# A helical minibinder against a Chryseobacterium four-helix bundle protein

Target sequence: MQPKKLSKEEIFELTSQIRRSFASIGYNISEGSGRNSDKEFANFINIALGSSNKAENQLILAKIWITLRKMIIKIFYPD

Starting binder: DDDDDDEDEEDEETLDILDAAIDDIEEILSVLKELRKVNDEFQANNGGDDDDEDDEERMKELTKLLMAKFERFQKILSKL

Backbone model:
């Protein structure tokens, strides 16, 4: 029975989603008041929250999967 | 025997990396929630000149912190 891990493609997608939303936040602050509308900034924050929550959930699921796999192995193949 | 495939050791390292990544993303979420709170207060105050500049500087500081934590997050994930 092989462990199921978070694939490298899933890791790349997680970081890409977060990177884009965080870059938007940093860009809006760096551009100053002329391009930093309060409503656009709030929208970028909300997107970053969503992306970060998604990343956390996927990381937690990956952790749970490995933990469950280890428990299943110990039940059927005790050392 | 140590040369054999030891999936338990690899799994333990992966779990440690995942734990560190989860800890960092939870910090990121906390900073983002504070950033949104400050931004919402900024919009609610609408036109308080002195308060607007204090809120804007606070948002800049939170954004810097956010970027630092995300960079650390990427480094942690690169180990997977």
């Amino acid at each position: 029975m092989q462990p199921k891990k978070l694939s490298k493609e899933e890791i790349f997608e997680l970081t890409s989603q977060i990177r884009r939303s965080f870059a938007s936040i940093g860009y809006n602050i760096s551009e100053g008041s002329g391009r930093n509308s309060d409503k656009e900034f709030a929208n970028f924050i909300n997107i970053a929250l969503g992306s970060s929550n998604k990343a956390e959930n996927q990381l937690i699921l990956a952790k749970i999967w490995i933990t469950l796999r280890k428990m299943i192995i110990k039940i059927f193949y005790p050392d | 025997d140590d040369d054999d495939d030891d999936e338990d050791e690899e799994d333990e390292e992966t779990l440690d990396i995942l734990d560190a990544a989860i800890d960092d993303i939870e910090e990121i979420l906390s900073v983002l929630k504070e950033l949104r709170k400050v931004n919402d207060e900024f919009q609610a105050n609408n036109g308080g000149d002195d308060d607007d500049e204090d809120d804007e500087e606070r948002m800049k500081e939170l954004t810097k912190l956010l970027m630092a934590k995300f960079e650390r997050f990427q480094k942690i994930l690169s180990k997977l």

The site on this four-helix bundle protein was a long, mostly helical face. Target residues Phe22, Ile29, Phe41, Ile45, Leu49 and Leu59 formed a hydrophobic strip, with Asp38 at one end, Glu56 midway, and Lys63 and Lys70 toward the other end. The 80-residue binder laid two helices along it.

Structures and effects on binding were all computed, not measured. Every mutation was in the binder, and residues below are the binder's unless assigned to the target.

## Around target Phe41 and Arg19

The first candidate combined E10D and L35M, which neither helped nor hurt predicted binding. Leu35 had rested against target Phe41 and Ile45, whereas methionine only grazed target Ile29 and Ile45. Asp10 gave up a marginal contact with target Lys5. The starting design was retained.

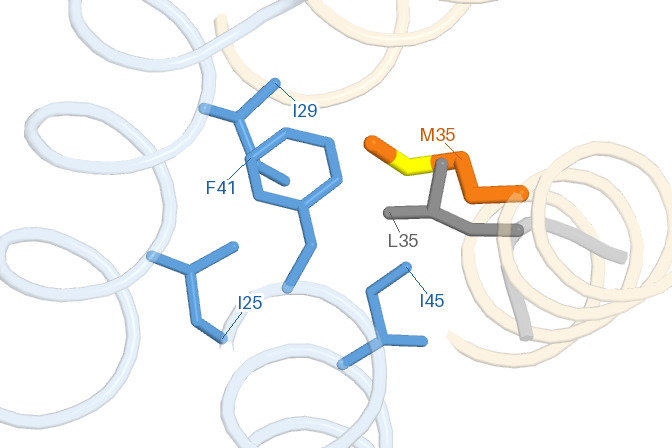
L35M near target Ile29, Phe41 and Ile45, with the old side chain gray, the new one orange and target residues blue. Throughout, dashed lines are the polar contacts of just the one model drawn; a bond that most other predictions lack is treated as absent in the text.

With Q74I in place, predicted binding was stronger. Gln74, on the second helix, had made no steady contact, but isoleucine lay against target Arg19, probably exploiting the nonpolar stretch of that side chain. Phe70 also reached target Ile25. This became the best design so far.

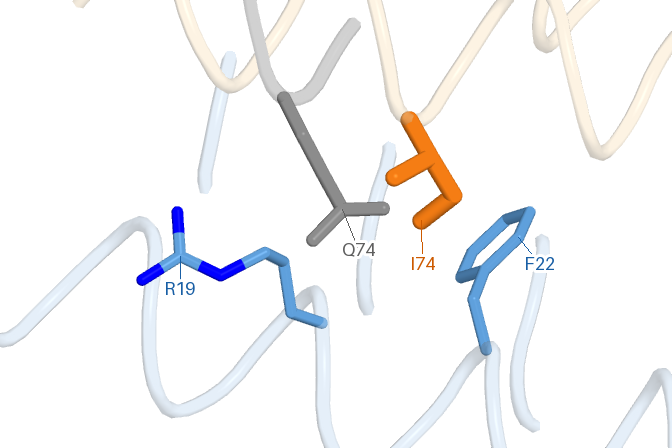
Q74I beside target Arg19 and Phe22.

When N39H and F42Y were introduced, modelled binding was essentially unchanged, and neither was kept. His39 preserved asparagine's hydrogen bond to the backbone of target Asp38 and traded target Ile45 for Asp38, Phe41 and Ala42. Tyr42 loosened its contact with target Asp38, and Gln43 lost its hydrogen bond there, perhaps cancelling any gain.

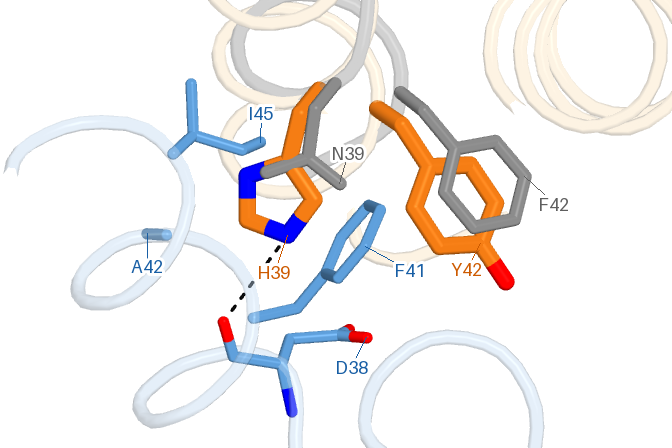
N39H and F42Y with target Asp38, Phe41, Ala42 and Ile45.

## The middle of the site, from target Ala48 to Ile60

E26Q, L32A and D40Y together made little difference to computed binding and were set aside. Gln26 replaced a like-charge approach to target Glu56 with a hydrogen bond, while Ala32 kept target Leu49 but lost Ala48. Better electrostatics may have offset poorer packing. Position 40 had no steady contact either way.

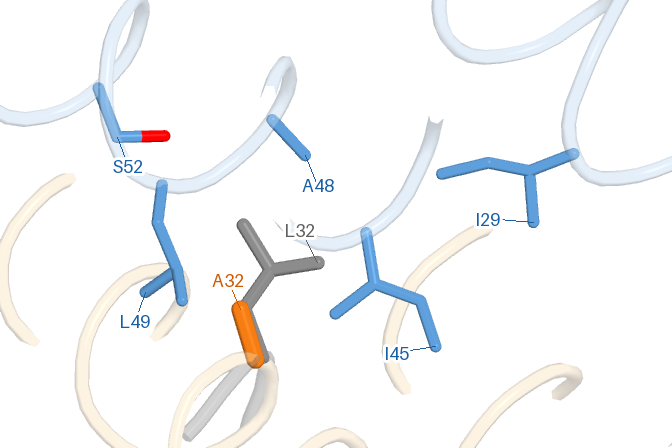
L32A among target Ile45, Ala48 and Leu49.

With I22Y and M67H, predicted binding was weaker than for the best design so far. Ile22 had covered target Leu59 and Ile60; tyrosine left the leucine and hydrogen-bonded to target Glu56. Residue 67 shifted from target Gly26 to Ile29, and Ile74 lost target Arg19. The new polar bond apparently did not repay the disturbed packing.

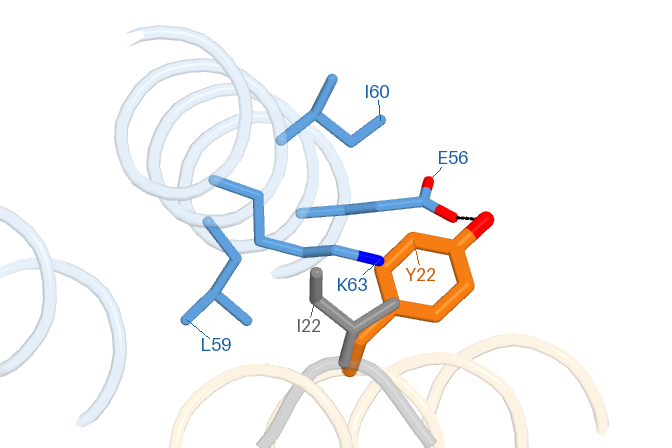
I22Y with target Glu56, Leu59 and Ile60.

Introducing E7W, I22V and M67L weakened modelled binding. The shorter Val22 held target Leu59 but no longer reached Ile60. Trp7 settled against target Lys70, Leu67 moved to target Phe22, and Glu10 lost its salt bridge to target Lys8. Underfilling at position 22 was plausible, though not isolated.

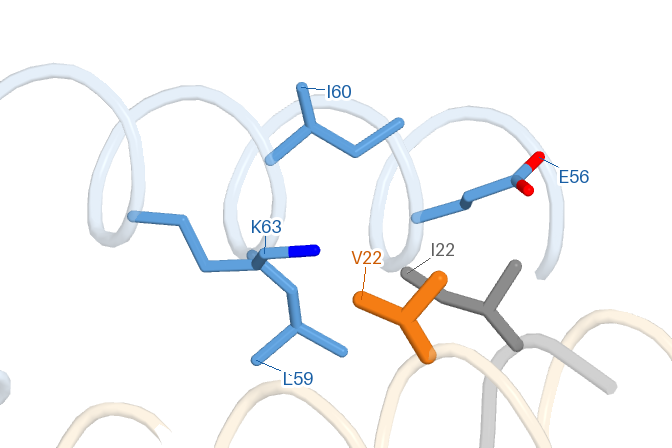
I22V beside target Leu59 and Ile60.

L32F was evaluated alone and hurt predicted binding badly. The ring retained leucine's contacts with target Ala48 and Leu49 and added target Ile25. However, Phe70 lost target Ile25 and Gly26, and Asn39 lost its hydrogen bond to target Asp38. The extra bulk seemed to displace other parts of the interface.

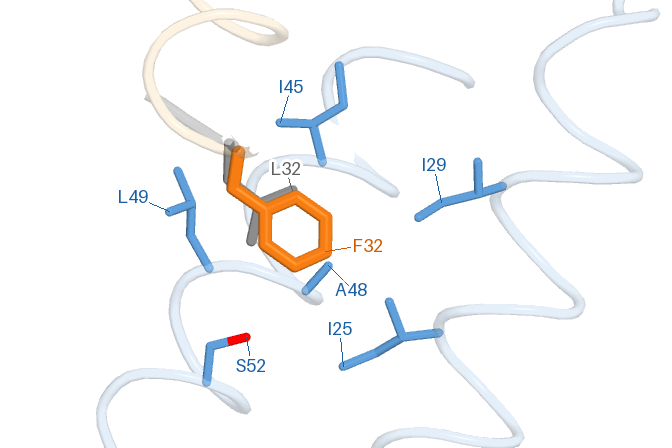
L32F among target Ile25, Ala48 and Leu49.

With L32M in place, computed binding was weaker. Methionine touched the same target residues as leucine, while Asn39 lost target Ile45 and Arg36 gained target Ala42. These contacts explained little; leucine's branched, less flexible side chain may simply have fitted better.

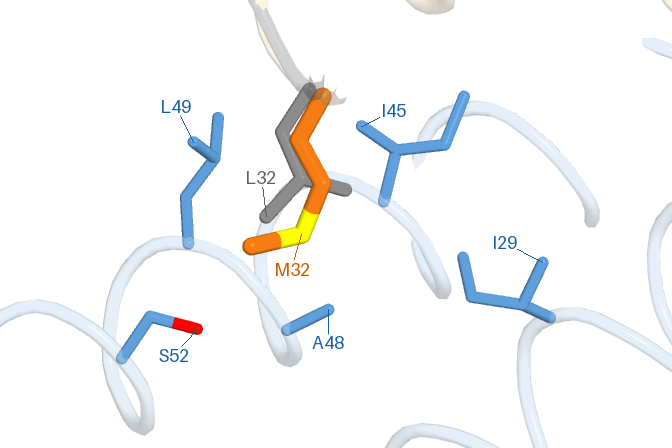
L32M beside target Ala48 and Leu49.

When I25P, N39I and I74V were introduced, predicted binding fell sharply. Pro25 lost isoleucine's contact with target Phe22, though it made a backbone hydrogen bond to target Ser52. Ile39 gave up the bond to target Asp38, and Val74 exchanged target Arg19 for Phe22. Proline, which disrupts helices, was the likeliest cause, but the effects were not separated.

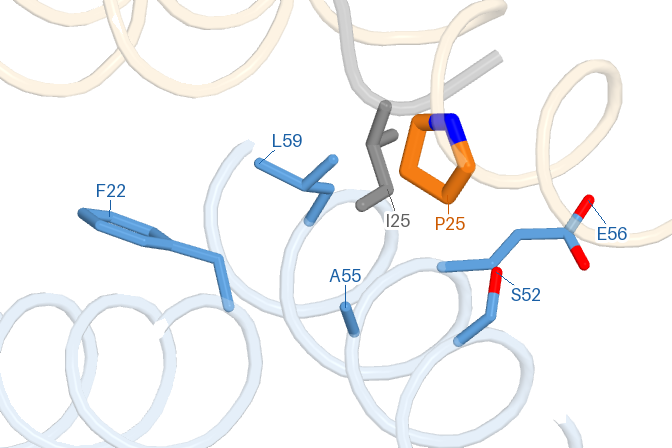
I25P with target Phe22, Ser52, Glu56 and Leu59.

The next candidate paired E26R with I28V and hurt modelled binding. Arg26 formed a salt bridge with target Glu56, and Val28 sat more firmly on target Phe22, so the local contacts did not explain the result. Losses elsewhere may have mattered: Ile25 left target Phe22, Leu66 left target Ile29, and Glu10 parted from target Lys8.

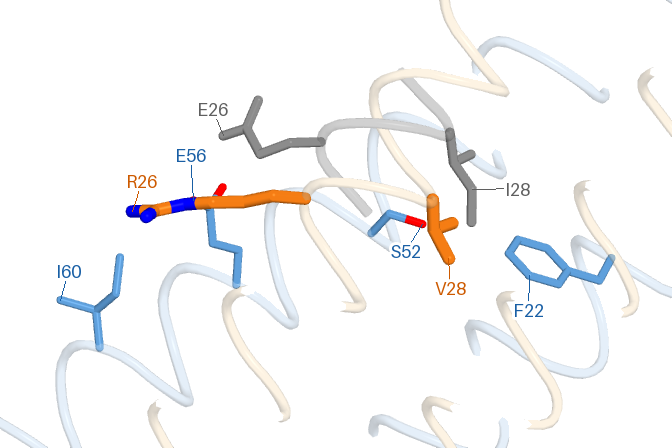
E26R and I28V with target Phe22, Ser52 and Glu56.

With L18V, E26D and F70Y, predicted binding was weaker. Val18 exchanged target Ala62 for Leu59, and Asp26 still held a negative charge near target Glu56. Tyr70 kept target Phe22 but lost Ile25 and Gly26, possibly because its hydroxyl suited that nonpolar surface poorly.

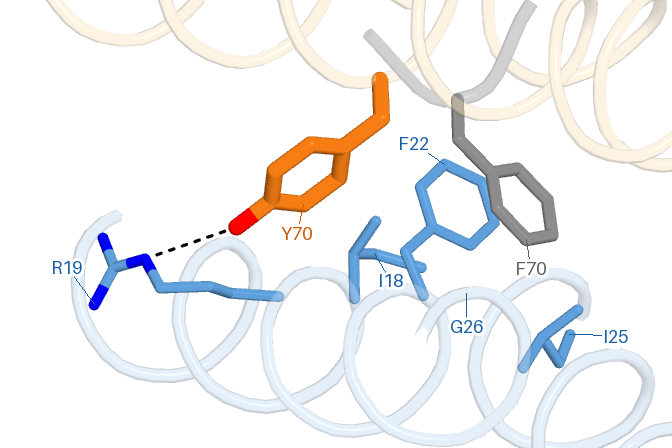
F70Y near target Phe22, Ile25 and Gly26.

Adding D19W and L29M weakened computed binding. Trp19 still lay against target Lys63 but could not replace aspartate's salt bridge. Met29 spread from target Ser52 onto Leu49, Asn53 and Glu56, while Ile74 lost target Arg19. Broader contact apparently failed to compensate.

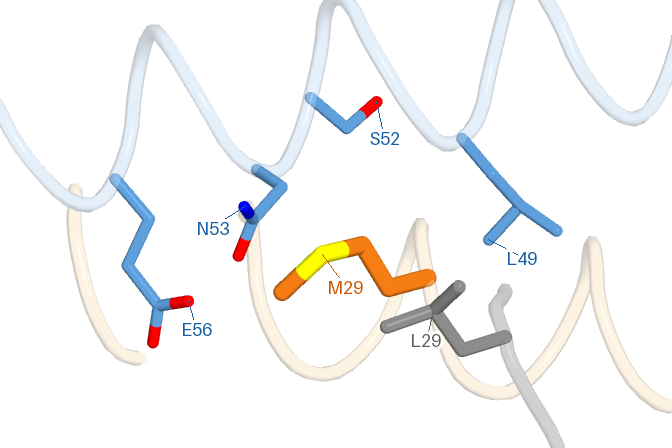
L29M among target Leu49, Ser52, Asn53 and Glu56.

L32W and L35F, evaluated together, greatly hurt predicted binding. Phe35 kept leucine's partners, target Phe41 and Ile45. Trp32 extended onto target Ile45, which Arg36 lost, and Asn39's hydrogen bond to target Asp38 disappeared. As with Phe32, crowding was a reasonable inference.

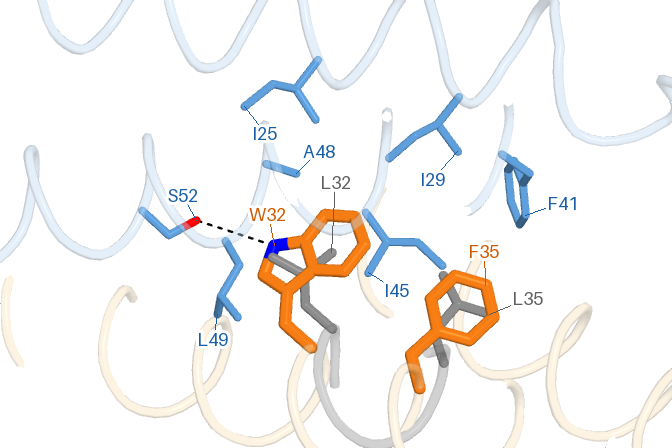
L32W and L35F with target Phe41, Ile45, Ala48 and Leu49.

## The second helix and the ends of the site

With T63I and F70I in place, predicted binding was stronger. Thr63 had touched target Ser33, whereas isoleucine reached target Ile29 and Phe41, a natural hydrophobic match. Ile70 kept only target Phe22, and Ile74 gained target Ala23, perhaps because the helix could sit closer. Neither mutation could be credited alone; both joined Q74I in the best design so far.

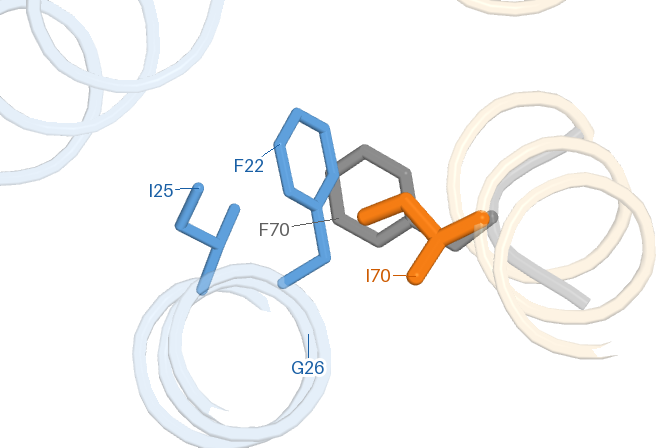
F70I beside target Phe22, Ile25 and Gly26.

When E12A, I25V and N39H were added, modelled binding improved, and all were carried forward. Ala12 surrendered a salt bridge to target Lys70, and Val25 lost target Ala55 while retaining Phe22, Ser52 and Glu56. His39 replaced a hydrogen bond with packing across target Asp38, Phe41, Ala42 and Ile45. That may have helped, although N39H had brought no gain alongside F42Y earlier.

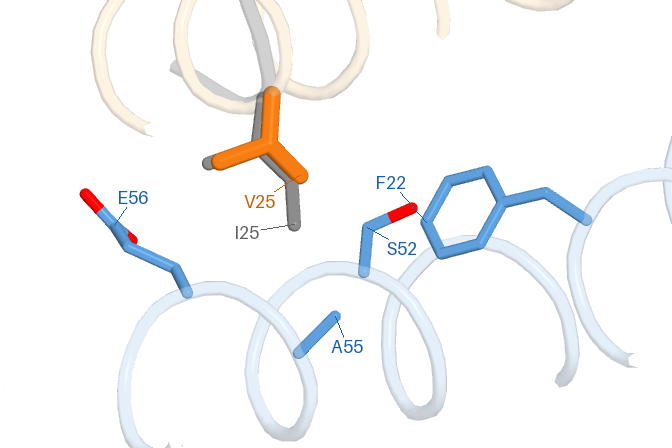
I25V with target Phe22, Ser52, Ala55 and Glu56.

The combination of E10Y, L32K and F73M severely hurt predicted binding. The binder could not be placed reliably, so its new contacts were unknown. Glu10 had paired with target Lys5 and Lys8, and Phe73 had covered target Ile18, Phe22 and Leu59. Lys32 would presumably have buried a charge against target Ala48 and Leu49.

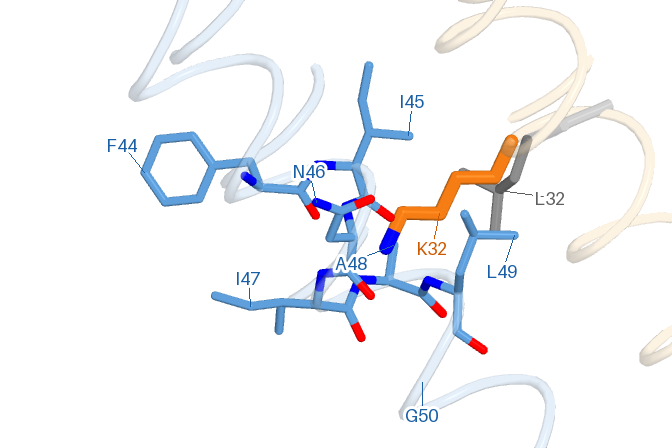
L32K laid onto the earlier design's pose, near target Ile45, Ala48 and Leu49.

With L18R, L35E and L80R, computed binding was far weaker, and the binder sat differently. Leu18 had contacted target Ala62 and Lys63, and Leu80 target Ile11 and Thr15; neither arginine found a steady partner. Glu35 left target Ile45 and hydrogen-bonded to target Ser33. Charging these hydrophobic positions probably undermined the original arrangement.

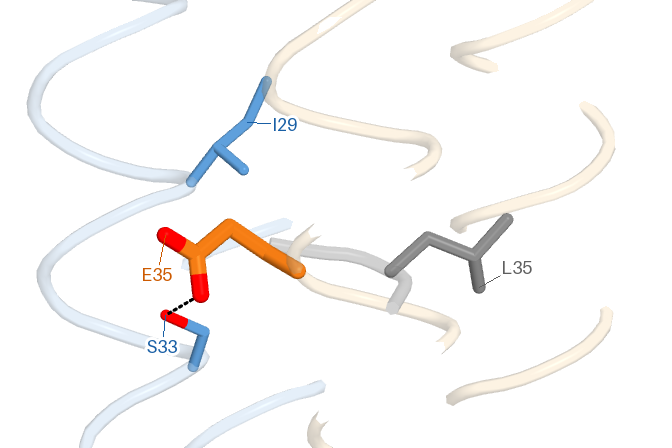
L35E near target Ile29 and Ser33, with the old binder laid onto the new pose.

Introducing Q43S left predicted binding essentially unchanged, and it was not kept. Serine still touched target Asp38 without glutamine's hydrogen bond, suggesting that this peripheral bond contributed little.

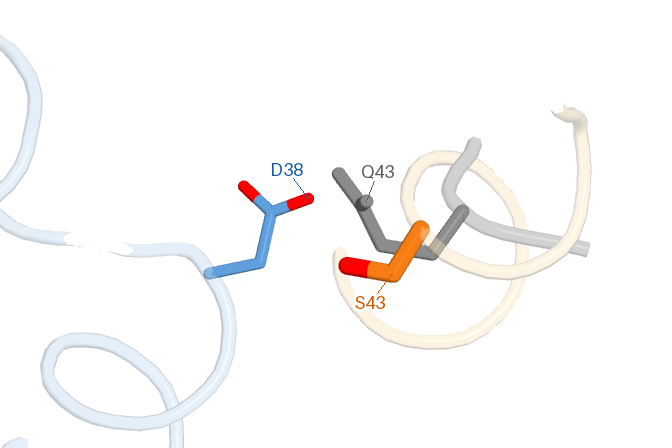
Q43S beside target Asp38.

## What the target wants from a binder

The best design overall carried E12A, I25V, N39H, T63I, F70I and Q74I. It was predicted to bind far better than the start, with a confidently modelled interface.

Final binder: DDDDDDEDEEDAETLDILDAAIDDVEEILSVLKELRKVHDEFQANNGGDDDDEDDEERMKELIKLLMAKIERFIKILSKL

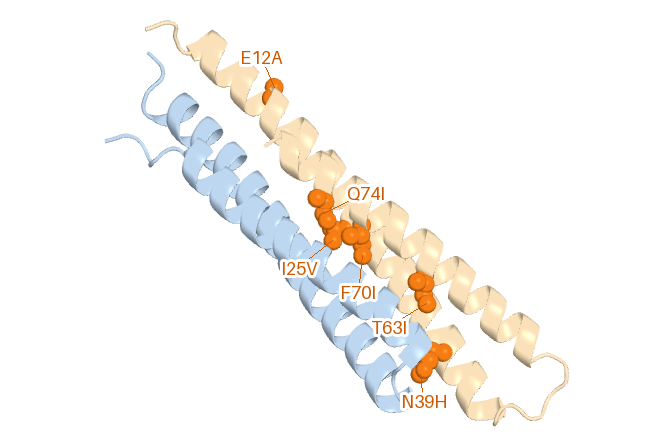
The final complex, with the target pale blue, the binder pale orange and side chains that differ from the start as orange spheres.

The predictions favored a largely aliphatic face of moderate bulk. On the first helix, Leu18, Ile22, Val25, Leu29, Leu32 and Leu35 followed the target from Lys63 to Ile45, with His39 covering the end. Position 32 gave the clearest evidence: leucine beat methionine and phenylalanine, while alanine was tolerated in combination. On the second helix, isoleucine was favored at 74, against target Arg19, and jointly at 63 and 70, against target Ile29, Phe41 and Phe22. Phe73, Leu77 and Leu80 continued that surface, and acidic residues such as Glu10 and Asp19 met the target's lysines.

The predictions disfavored aromatic bulk at 32 and, judging from combined mutations only, proline at 25, resizing Ile22, and charges on the hydrophobic face. New polar bonds to target Glu56 brought no predicted gain in candidates that also lost packing.